Nanobody mutations against a transposase DDE domain

The site in question is chemically mixed: aliphatic and aromatic side chains lie among hydroxyls, amides and charges, spread over strands, loops and helices. Any binder has to displace water from this surface and make up for the hydrogen bonds lost in doing so. The target is a transposase IS204/IS1001/IS1096/IS1165 DDE domain-containing protein from Prevotellaceae, possibly just one domain of it, and the binder is a nanobody (VHH) of 121 residues. Every structure and binding effect described here comes from computation, and none has been measured.

Target sequence: MGHAQDWLLFEDNIGESLSIDETCLSSGEVYTFLTNKAGKGRKGTLVAVVKGTKAEDVIQVLKKIDLSKRNTVKEITLDLSSSMMRIARSVFPKALITNDRFRPIAHFAG

Starting nanobody: QVQLQESGGGLVQPGGSLRLSCAASGFTFPPLLGSWVRQAPGEGREWVSSITLETGRTYYADSVKGRFTIARDNVKNTLYLLMDSLKSDDTAVYYCARHRLIPGKGAQTYWGQGTQVTVSS

Predicted complex (target, then binder):
Amino acid sequence: MGHAQDWLLFEDNIGESLSIDETCLSSGEVYTFLTNKAGKGRKGTLVAVVKGTKAEDVIQVLKKIDLSKRNTVKEITLDLSSSMMRIARSVFPKALITNDRFRPIAHFAG
Amino acid sequence: QVQLQESGGGLVQPGGSLRLSCAASGFTFPPLLGSWVRQAPGEGREWVSSITLETGRTYYADSVKGRFTIARDNVKNTLYLLMDSLKSDDTAVYYCARHRLIPGKGAQTYWGQGTQVTVSS
Repeated sequence: MGHAQDWLLFEDNIGESLSIDETCLSSGEVYTFLTNKAGKGRKGTLVAVVKGTKAEDVIQVLKKIDLSKRNTVKEITLDLSSSMMRIARSVFPKALITNDRFRPIAHFAG
Repeated sequence: QVQLQESGGGLVQPGGSLRLSCAASGFTFPPLLGSWVRQAPGEGREWVSSITLETGRTYYADSVKGRFTIARDNVKNTLYLLMDSLKSDDTAVYYCARHRLIPGKGAQTYWGQGTQVTVSS
């Protein structure tokens, strides 16, 4: 049976290095994805999916994860939008934020 | 009515392979995400893998990375889990799920009935 909620959480998948990004559907809807990073060339582990990109909404969902688990995160990779930065600093206070934009686009596409 | 039906489970030796399928019907709007979740006897449900149904981006639990492959066929509305290099601790009932996140209505998760996978010598 279905559950009515604006988010999906797989909190046991949390790890020391996470990535925050967004996916835009053909309908125009946008979702925020939180993934546990794999090494280069390996697939990431899904931690959360949240409807929308508004920092306050995403923060409320991600803070449902126990602080003890959130404090284990040491690194967050994201595009340095003000919204994603605010999410990362609020939810993962011990994490170092790494700017994904520093890496060339062609390198990530190749 | 939304219906999900898993198939393809069975008994297999360690190191063997299985392909699970999950046919879906009854969706009026396409779901965002398809998932496989497993439950071993006496344990809670463990997320295994997910795929974004429109864009095909895949995600895996660490315990299955490199061994399992999730796929979808949007024409047949079918989700697959190709399981290779099976181990005894992969023994579980495998459930497929489809997740919708609808503006104003929240998230909806639909589950199948499950298919048993048993890895035993």

Residues are numbered sequentially along each chain, with no antibody numbering scheme. Mutations are always in the binder, and each step is made on, and compared with, the best design so far.

Step 1. L101H replaces a CDR3 leucine with histidine. The starting design has no reliable placement on the target, so the leucine has no known partners. The variant scores below the start and is dropped. Its placement is just as uncertain, which leaves no contacts to explain the difference.

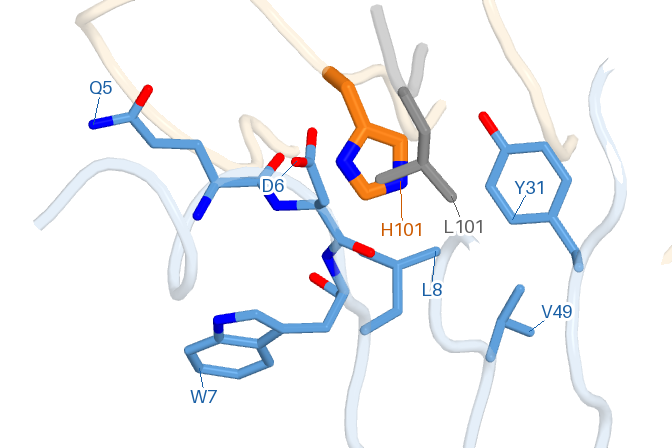
L101H, with the old side chain in gray, the new one in orange, and target residues including W7, L8, Y31 and V49 in blue. Here and below, any dashes link polar atoms that lie close in one sampled model; the text counts only contacts that most of the models share.

Step 2. L101Q puts glutamine in place of the same leucine, whose partners are still undefined. Predicted binding is reduced, and L101 stays. Again no dependable binding geometry emerges. Histidine and glutamine are both more polar than leucine, so the position may prefer a hydrocarbon side chain.

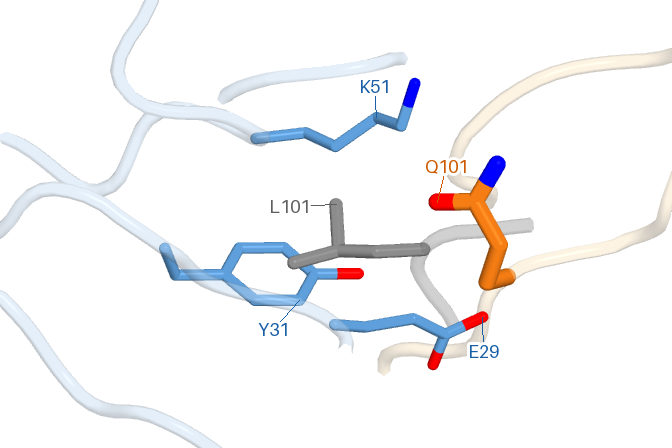
L101Q near target E29, Y31 and K51, with the old binder laid onto the new pose.

Step 3. T52I/A107S exchanges a CDR2 threonine for isoleucine and adds a hydroxyl to a CDR3 alanine; neither original residue has contacts that can be trusted. The pair scores far above the start, and both mutations are carried forward. The nanobody now takes a defined position, with I52 against target F33 and S107 against target L8. Isoleucine keeps threonine's branched shape without its hydroxyl, which plausibly suits an aromatic neighbor. Because the mutations arrive together, the gain cannot be assigned to either one.

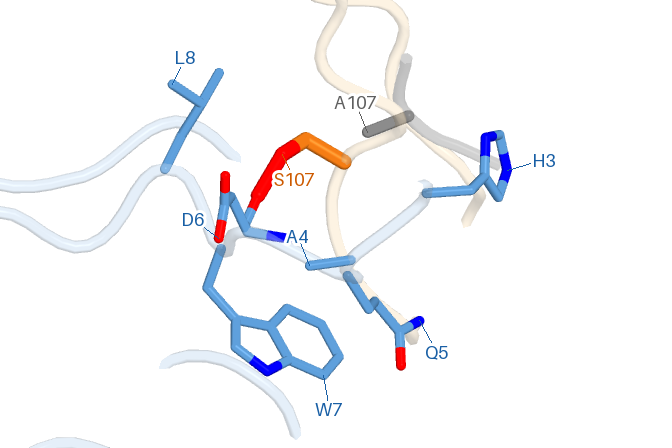
A107S beside the target segment from H3 to L8.

Step 4. Y59F removes the hydroxyl from a CDR2 tyrosine that rests on target F33, T35 and L46. Predicted binding is essentially unchanged, and the best design so far keeps Y59. Phenylalanine touches the same residues, although the binder shifts. Binder I52 gains target T23, binder L101 trades target V50 and K51 for D6 and W7, and binder T58 loses its hydrogen bond to target K43. The ring seems to matter more than the hydroxyl, though gains and losses elsewhere may also cancel.

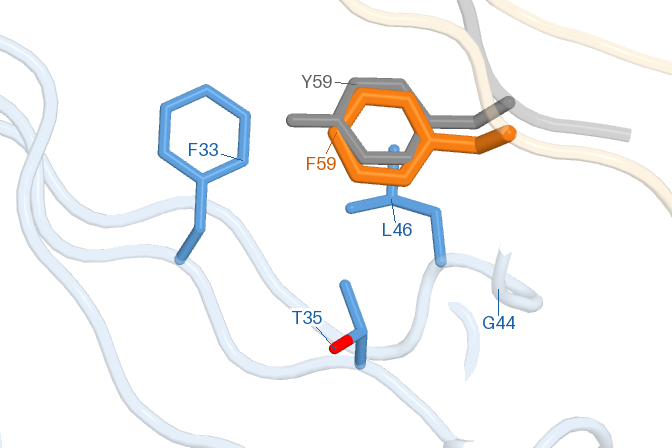
Y59F with target F33, T35, G44 and L46.

Step 5. L33A trims a CDR1 leucine that lies against target V49 to a methyl group. The variant is predicted to bind far worse and is set aside. Alanine only grazes target L8, and the binder moves: its H99 reaches target F10, its L101 leaves target V49 and V50 for D6 and W7, and its T58 loses the hydrogen bond to target K43. The leucine probably fills a nonpolar space that this rearrangement cannot make up for.

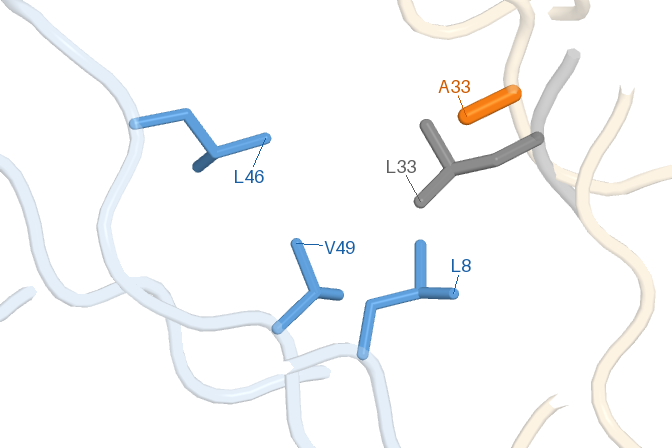
L33A with target L8, L46 and V49.

Step 6. I52W/E54M alters CDR2, where I52 contacts target F33, and E54 leans on target L25 while hydrogen bonding to the side chain and backbone of target S26. Predicted binding is greatly reduced, so neither mutation is kept. The nanobody can no longer be placed with confidence. Tryptophan may be too large for the space beside target F33, and methionine cannot reproduce a carboxylate's hydrogen bonds, but either or both could be responsible.

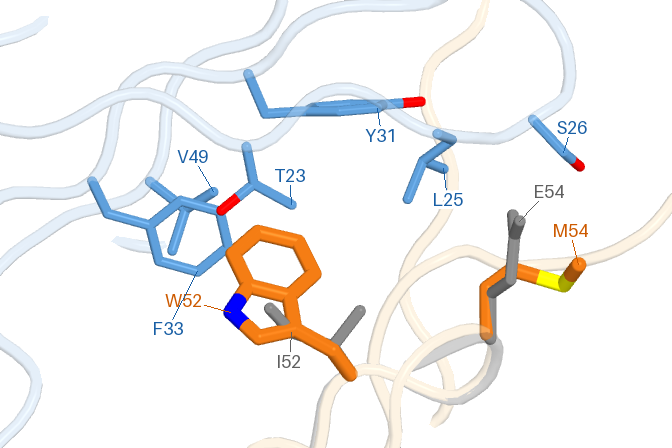
I52W/E54M near target L25, S26, Y31 and F33, with the variant laid onto the earlier design's pose.

Step 7. Y59R substitutes arginine for the tyrosine covering target F33, T35 and L46. It scores far below the best design so far, and tyrosine stays. The variant has no reliable binding geometry. A likely reason is that a flexible, charged side chain is costly to bury on this largely nonpolar patch, where both aromatic rings are accepted.

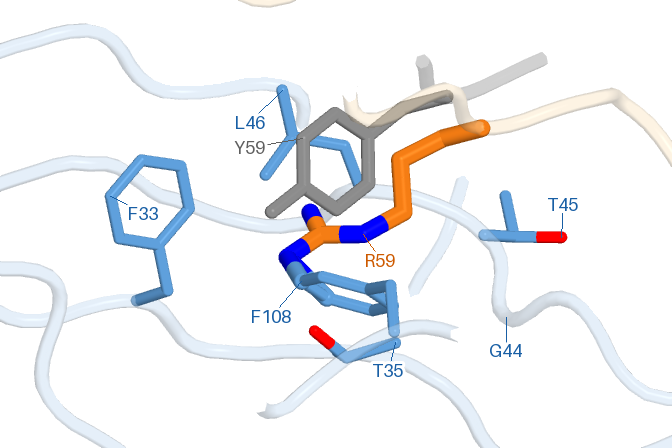
Y59R among target residues including F33, T35, T45 and L46.

Step 8. S107Y puts a large aromatic residue in place of the CDR3 serine that touches target L8. The variant is predicted to bind worse, and S107 is retained. Tyrosine still touches target L8, and it also reaches target V49 and hydrogen bonds to its backbone. Meanwhile binder L101 loses its own contact with that valine. The two binder residues may compete for the same surface, so a new contact has to be weighed against what it displaces.

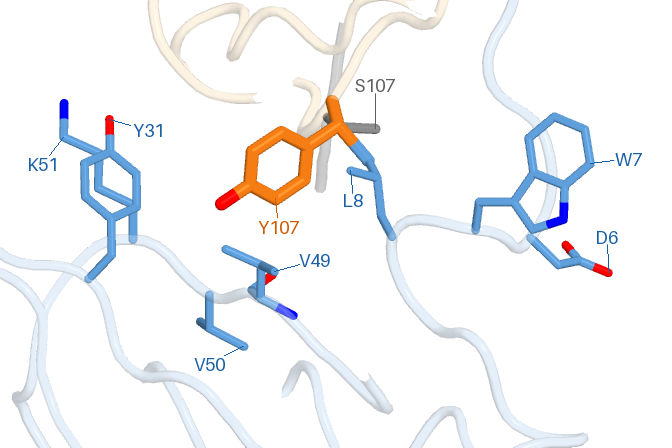
S107Y with target residues including L8, Y31, V49 and V50.

Step 9. L33D/S50N changes the CDR1 leucine that meets target V49 and a CDR2 serine that just brushes target L46. Predicted binding is sharply reduced, and the pair is discarded. No trustworthy placement remains. Burying an aspartate among nonpolar side chains should be expensive, which would agree with the loss seen for L33A, but the larger asparagine at position 50 may contribute too.

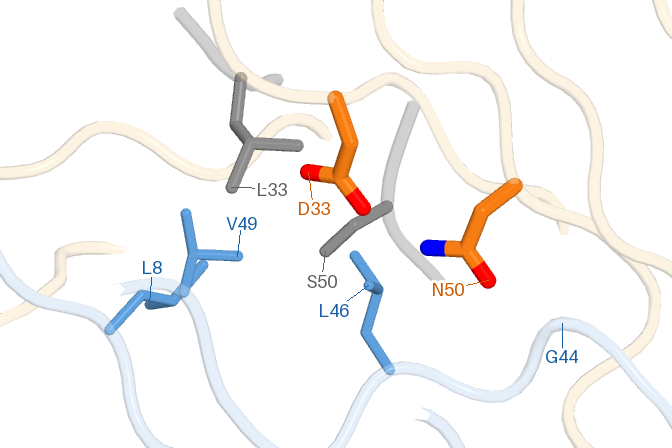
L33D/S50N with target L8, G44, L46 and V49.

Step 10. L33W enlarges that same leucine, next to target V49, to tryptophan. The result scores far below the best design so far, so L33 remains. The position of the nanobody again becomes uncertain. Since a smaller and a larger nonpolar residue both fare badly, this spot appears to select for size and shape as well as hydrophobicity.

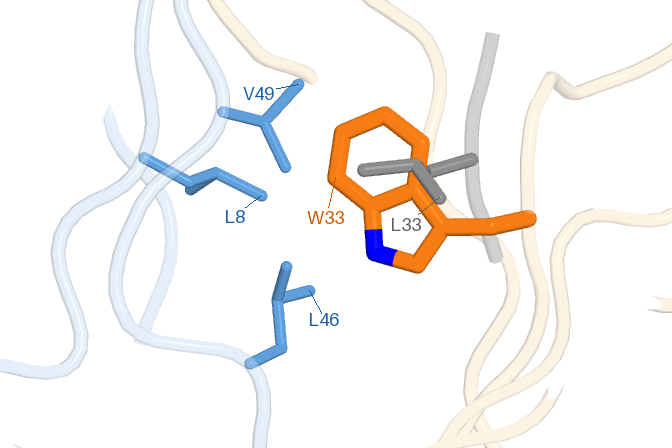
L33W with target L8, L46 and V49.

Step 11. G104L adds a side chain to a CDR3 glycine that makes only glancing contact with target K51, D57, Q60 and V61. Predicted binding is improved, and L104 joins I52 and S107 in the best design so far. The leucine settles against target D57, on a helix. Aspartate is not an obvious partner for leucine, so the contact explains little by itself. The gain may come from covering more surface or from restricting a loop that glycine leaves flexible.

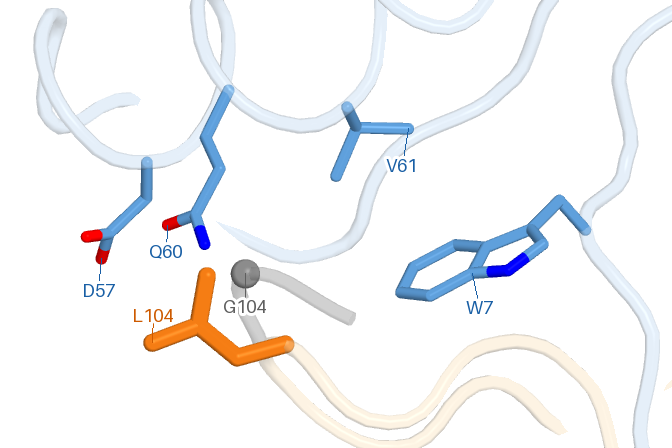
G104L with target W7, D57, Q60 and V61.

Step 12. Y59L places an aliphatic side chain where tyrosine spans target F33, T35 and L46. This variant is predicted to bind far worse and is not kept. Leucine holds only target L46, and a new contact between binder I52 and target T23 does not compensate. Taken with Y59F and Y59R, this suggests that the position needs a broad, flat ring to reach across the patch, and that being nonpolar is not enough.

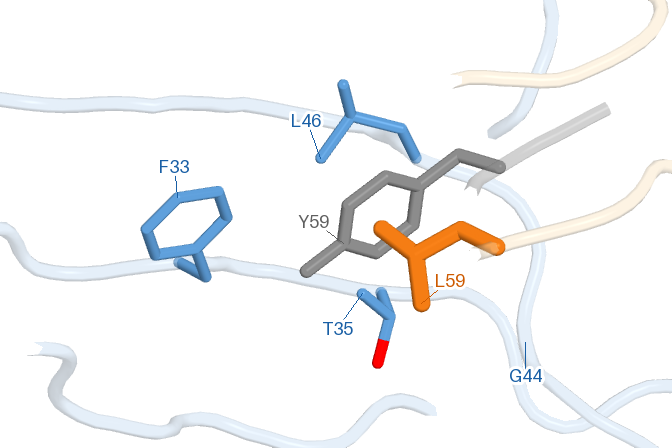
Y59L with target F33, T35, G44 and L46.

Step 13. L32F introduces a ring at a CDR1 leucine that sits against target L25 and Y31. Predicted binding is greatly reduced, and L32 stays. Phenylalanine keeps those partners and adds target F33 and V49, so the contacts alone do not explain the loss. The ring may crowd a surface that binder residues such as I52 and L101 already use.

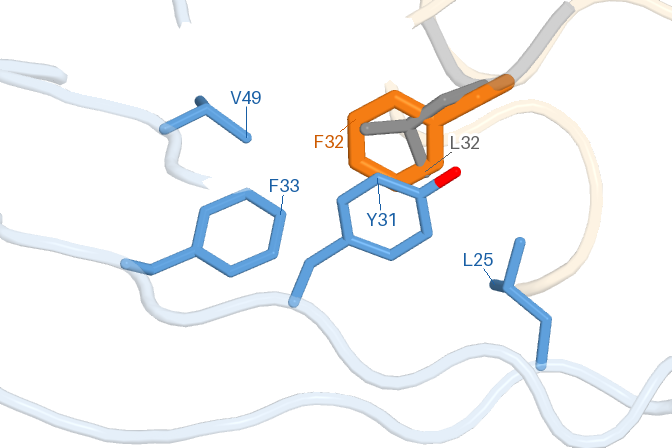
L32F with target L25, Y31, F33 and V49.

Step 14. Y110T replaces a tyrosine at the end of CDR3 that has no persistent contact with the target. It scores far below the best design so far and is dropped. Threonine has no lasting contact either, but the binder shifts on the target. The effect is presumably indirect: the tyrosine may support the shape of CDR3 and so position other residues.

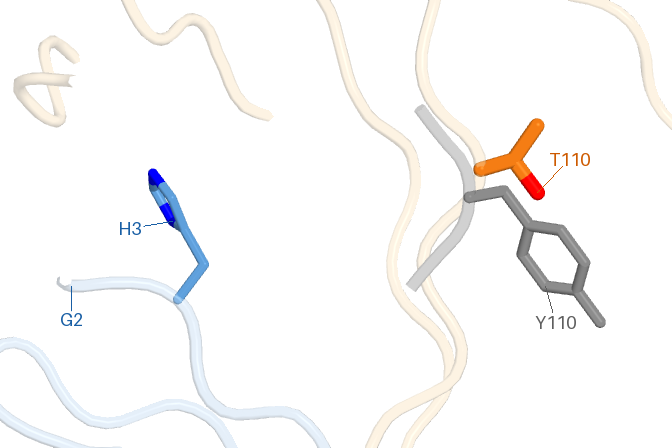
Y110T near target G2 and H3.

Step 15. L101V shortens the CDR3 leucine that now lies among target L8, Y31, V49, V50 and K51. The variant is predicted to bind worse, so leucine is retained. Valine loses target V49 and keeps the rest, probably for lack of reach. Histidine and glutamine also score below leucine in the starting design, which suggests that both length and nonpolar character count here.

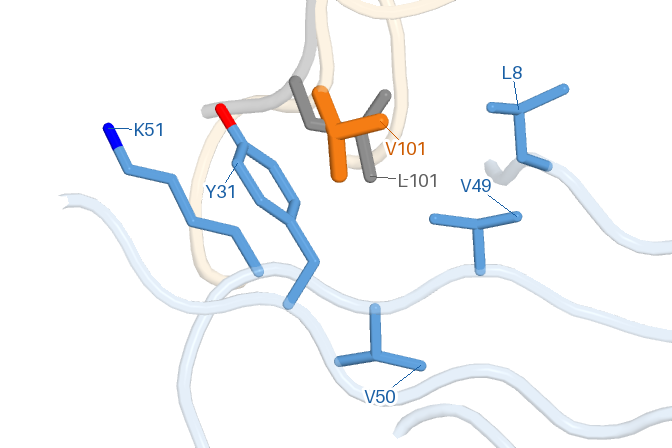
L101V with target L8, Y31, V49, V50 and K51.

Step 16. P103R exchanges a CDR3 proline resting on target K51 for arginine. It scores above the best design so far and is carried forward. In place of the lysine contact, R103 forms a salt bridge with target D57, the aspartate that binder L104 also touches. Pairing these opposite charges is a plausible source of the gain, although releasing proline's backbone constraint may help as well.

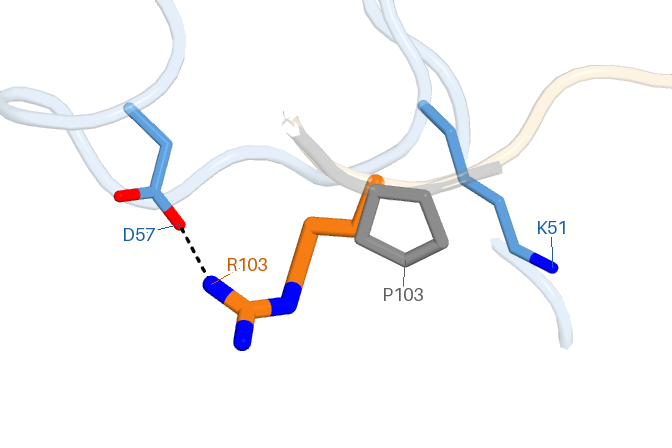
P103R with target K51 and D57.

Step 17. E54I/Y110Q replaces the glutamate that touches target L25 and hydrogen bonds to target S26, together with the tyrosine that in the current design lies against target H3. Predicted binding is greatly reduced, and neither mutation is adopted. The nanobody loses its well-defined placement. An isoleucine side chain cannot accept hydrogen bonds, and glutamine lacks the ring whose removal accompanies the large loss with Y110T. This step does not separate the two effects.

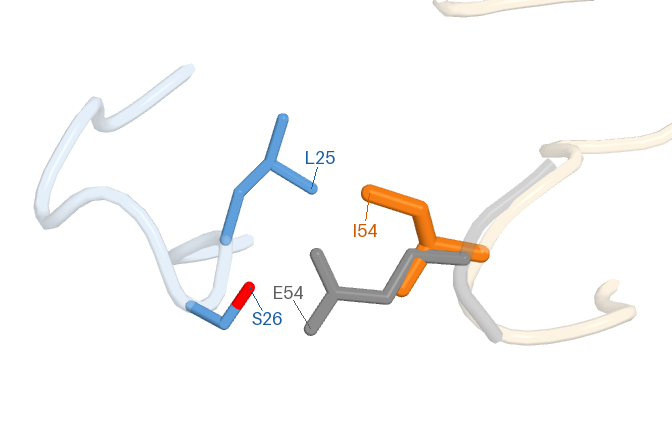
E54I with target L25 and S26.

The best design overall is the one from step 16, carrying T52I/P103R/G104L/A107S. It is predicted to bind far better than the start, and its interface is modelled with confidence.

Final nanobody: QVQLQESGGGLVQPGGSLRLSCAASGFTFPPLLGSWVRQAPGEGREWVSSIILETGRTYYADSVKGRFTIARDNVKNTLYLLMDSLKSDDTAVYYCARHRLIRLKGSQTYWGQGTQVTVSS

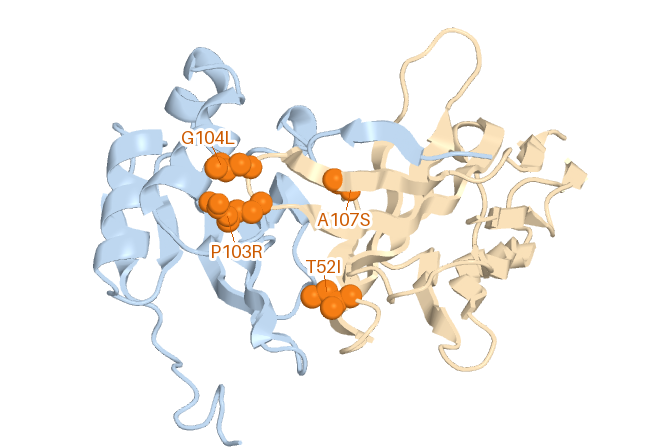
The whole final complex, with the target in pale blue, the binder in pale orange, and the side chains that differ from the start as orange spheres.

Against this target, the predictions favor closely fitted nonpolar side chains over the strands. In the final model, binder L32 covers target L25 and Y31, binder L33 and I52 meet target F33, and binder L101 lies among target L8, Y31, V49, V50 and K51. Leucine is preferred to every alternative tried at 32, 33 and 101. Binder position 59 calls for an aromatic ring, tyrosine or phenylalanine, across target F33, T35 and L46. Isoleucine at 52 and serine at 107 are favored as a pair.

Around that center, the predictions favor matching polar groups and a CDR3 that reaches target D57, with arginine at 103 and leucine at 104. Binder E54 hydrogen bonds to target S26, though its importance is never tested alone. Binder S107 and T109 pair backbone to backbone with target D6 and A4, and the neighboring Y110, against target H3, is best left as tyrosine. The framework adds modelled contacts that no step probes: binder W47 meets target F10, T45 and L46, and binder Y60, D62 and K65 hydrogen bond along target K43 to T45.

The predictions disfavor shortening the binder's side chains at 33 or 101, losing the ring at 59 or 110, and placing charge on the nonpolar patches. They also disfavor bulky aromatics at 32, 33 and 107, and possibly at 52, even when the larger side chain touches more of the target.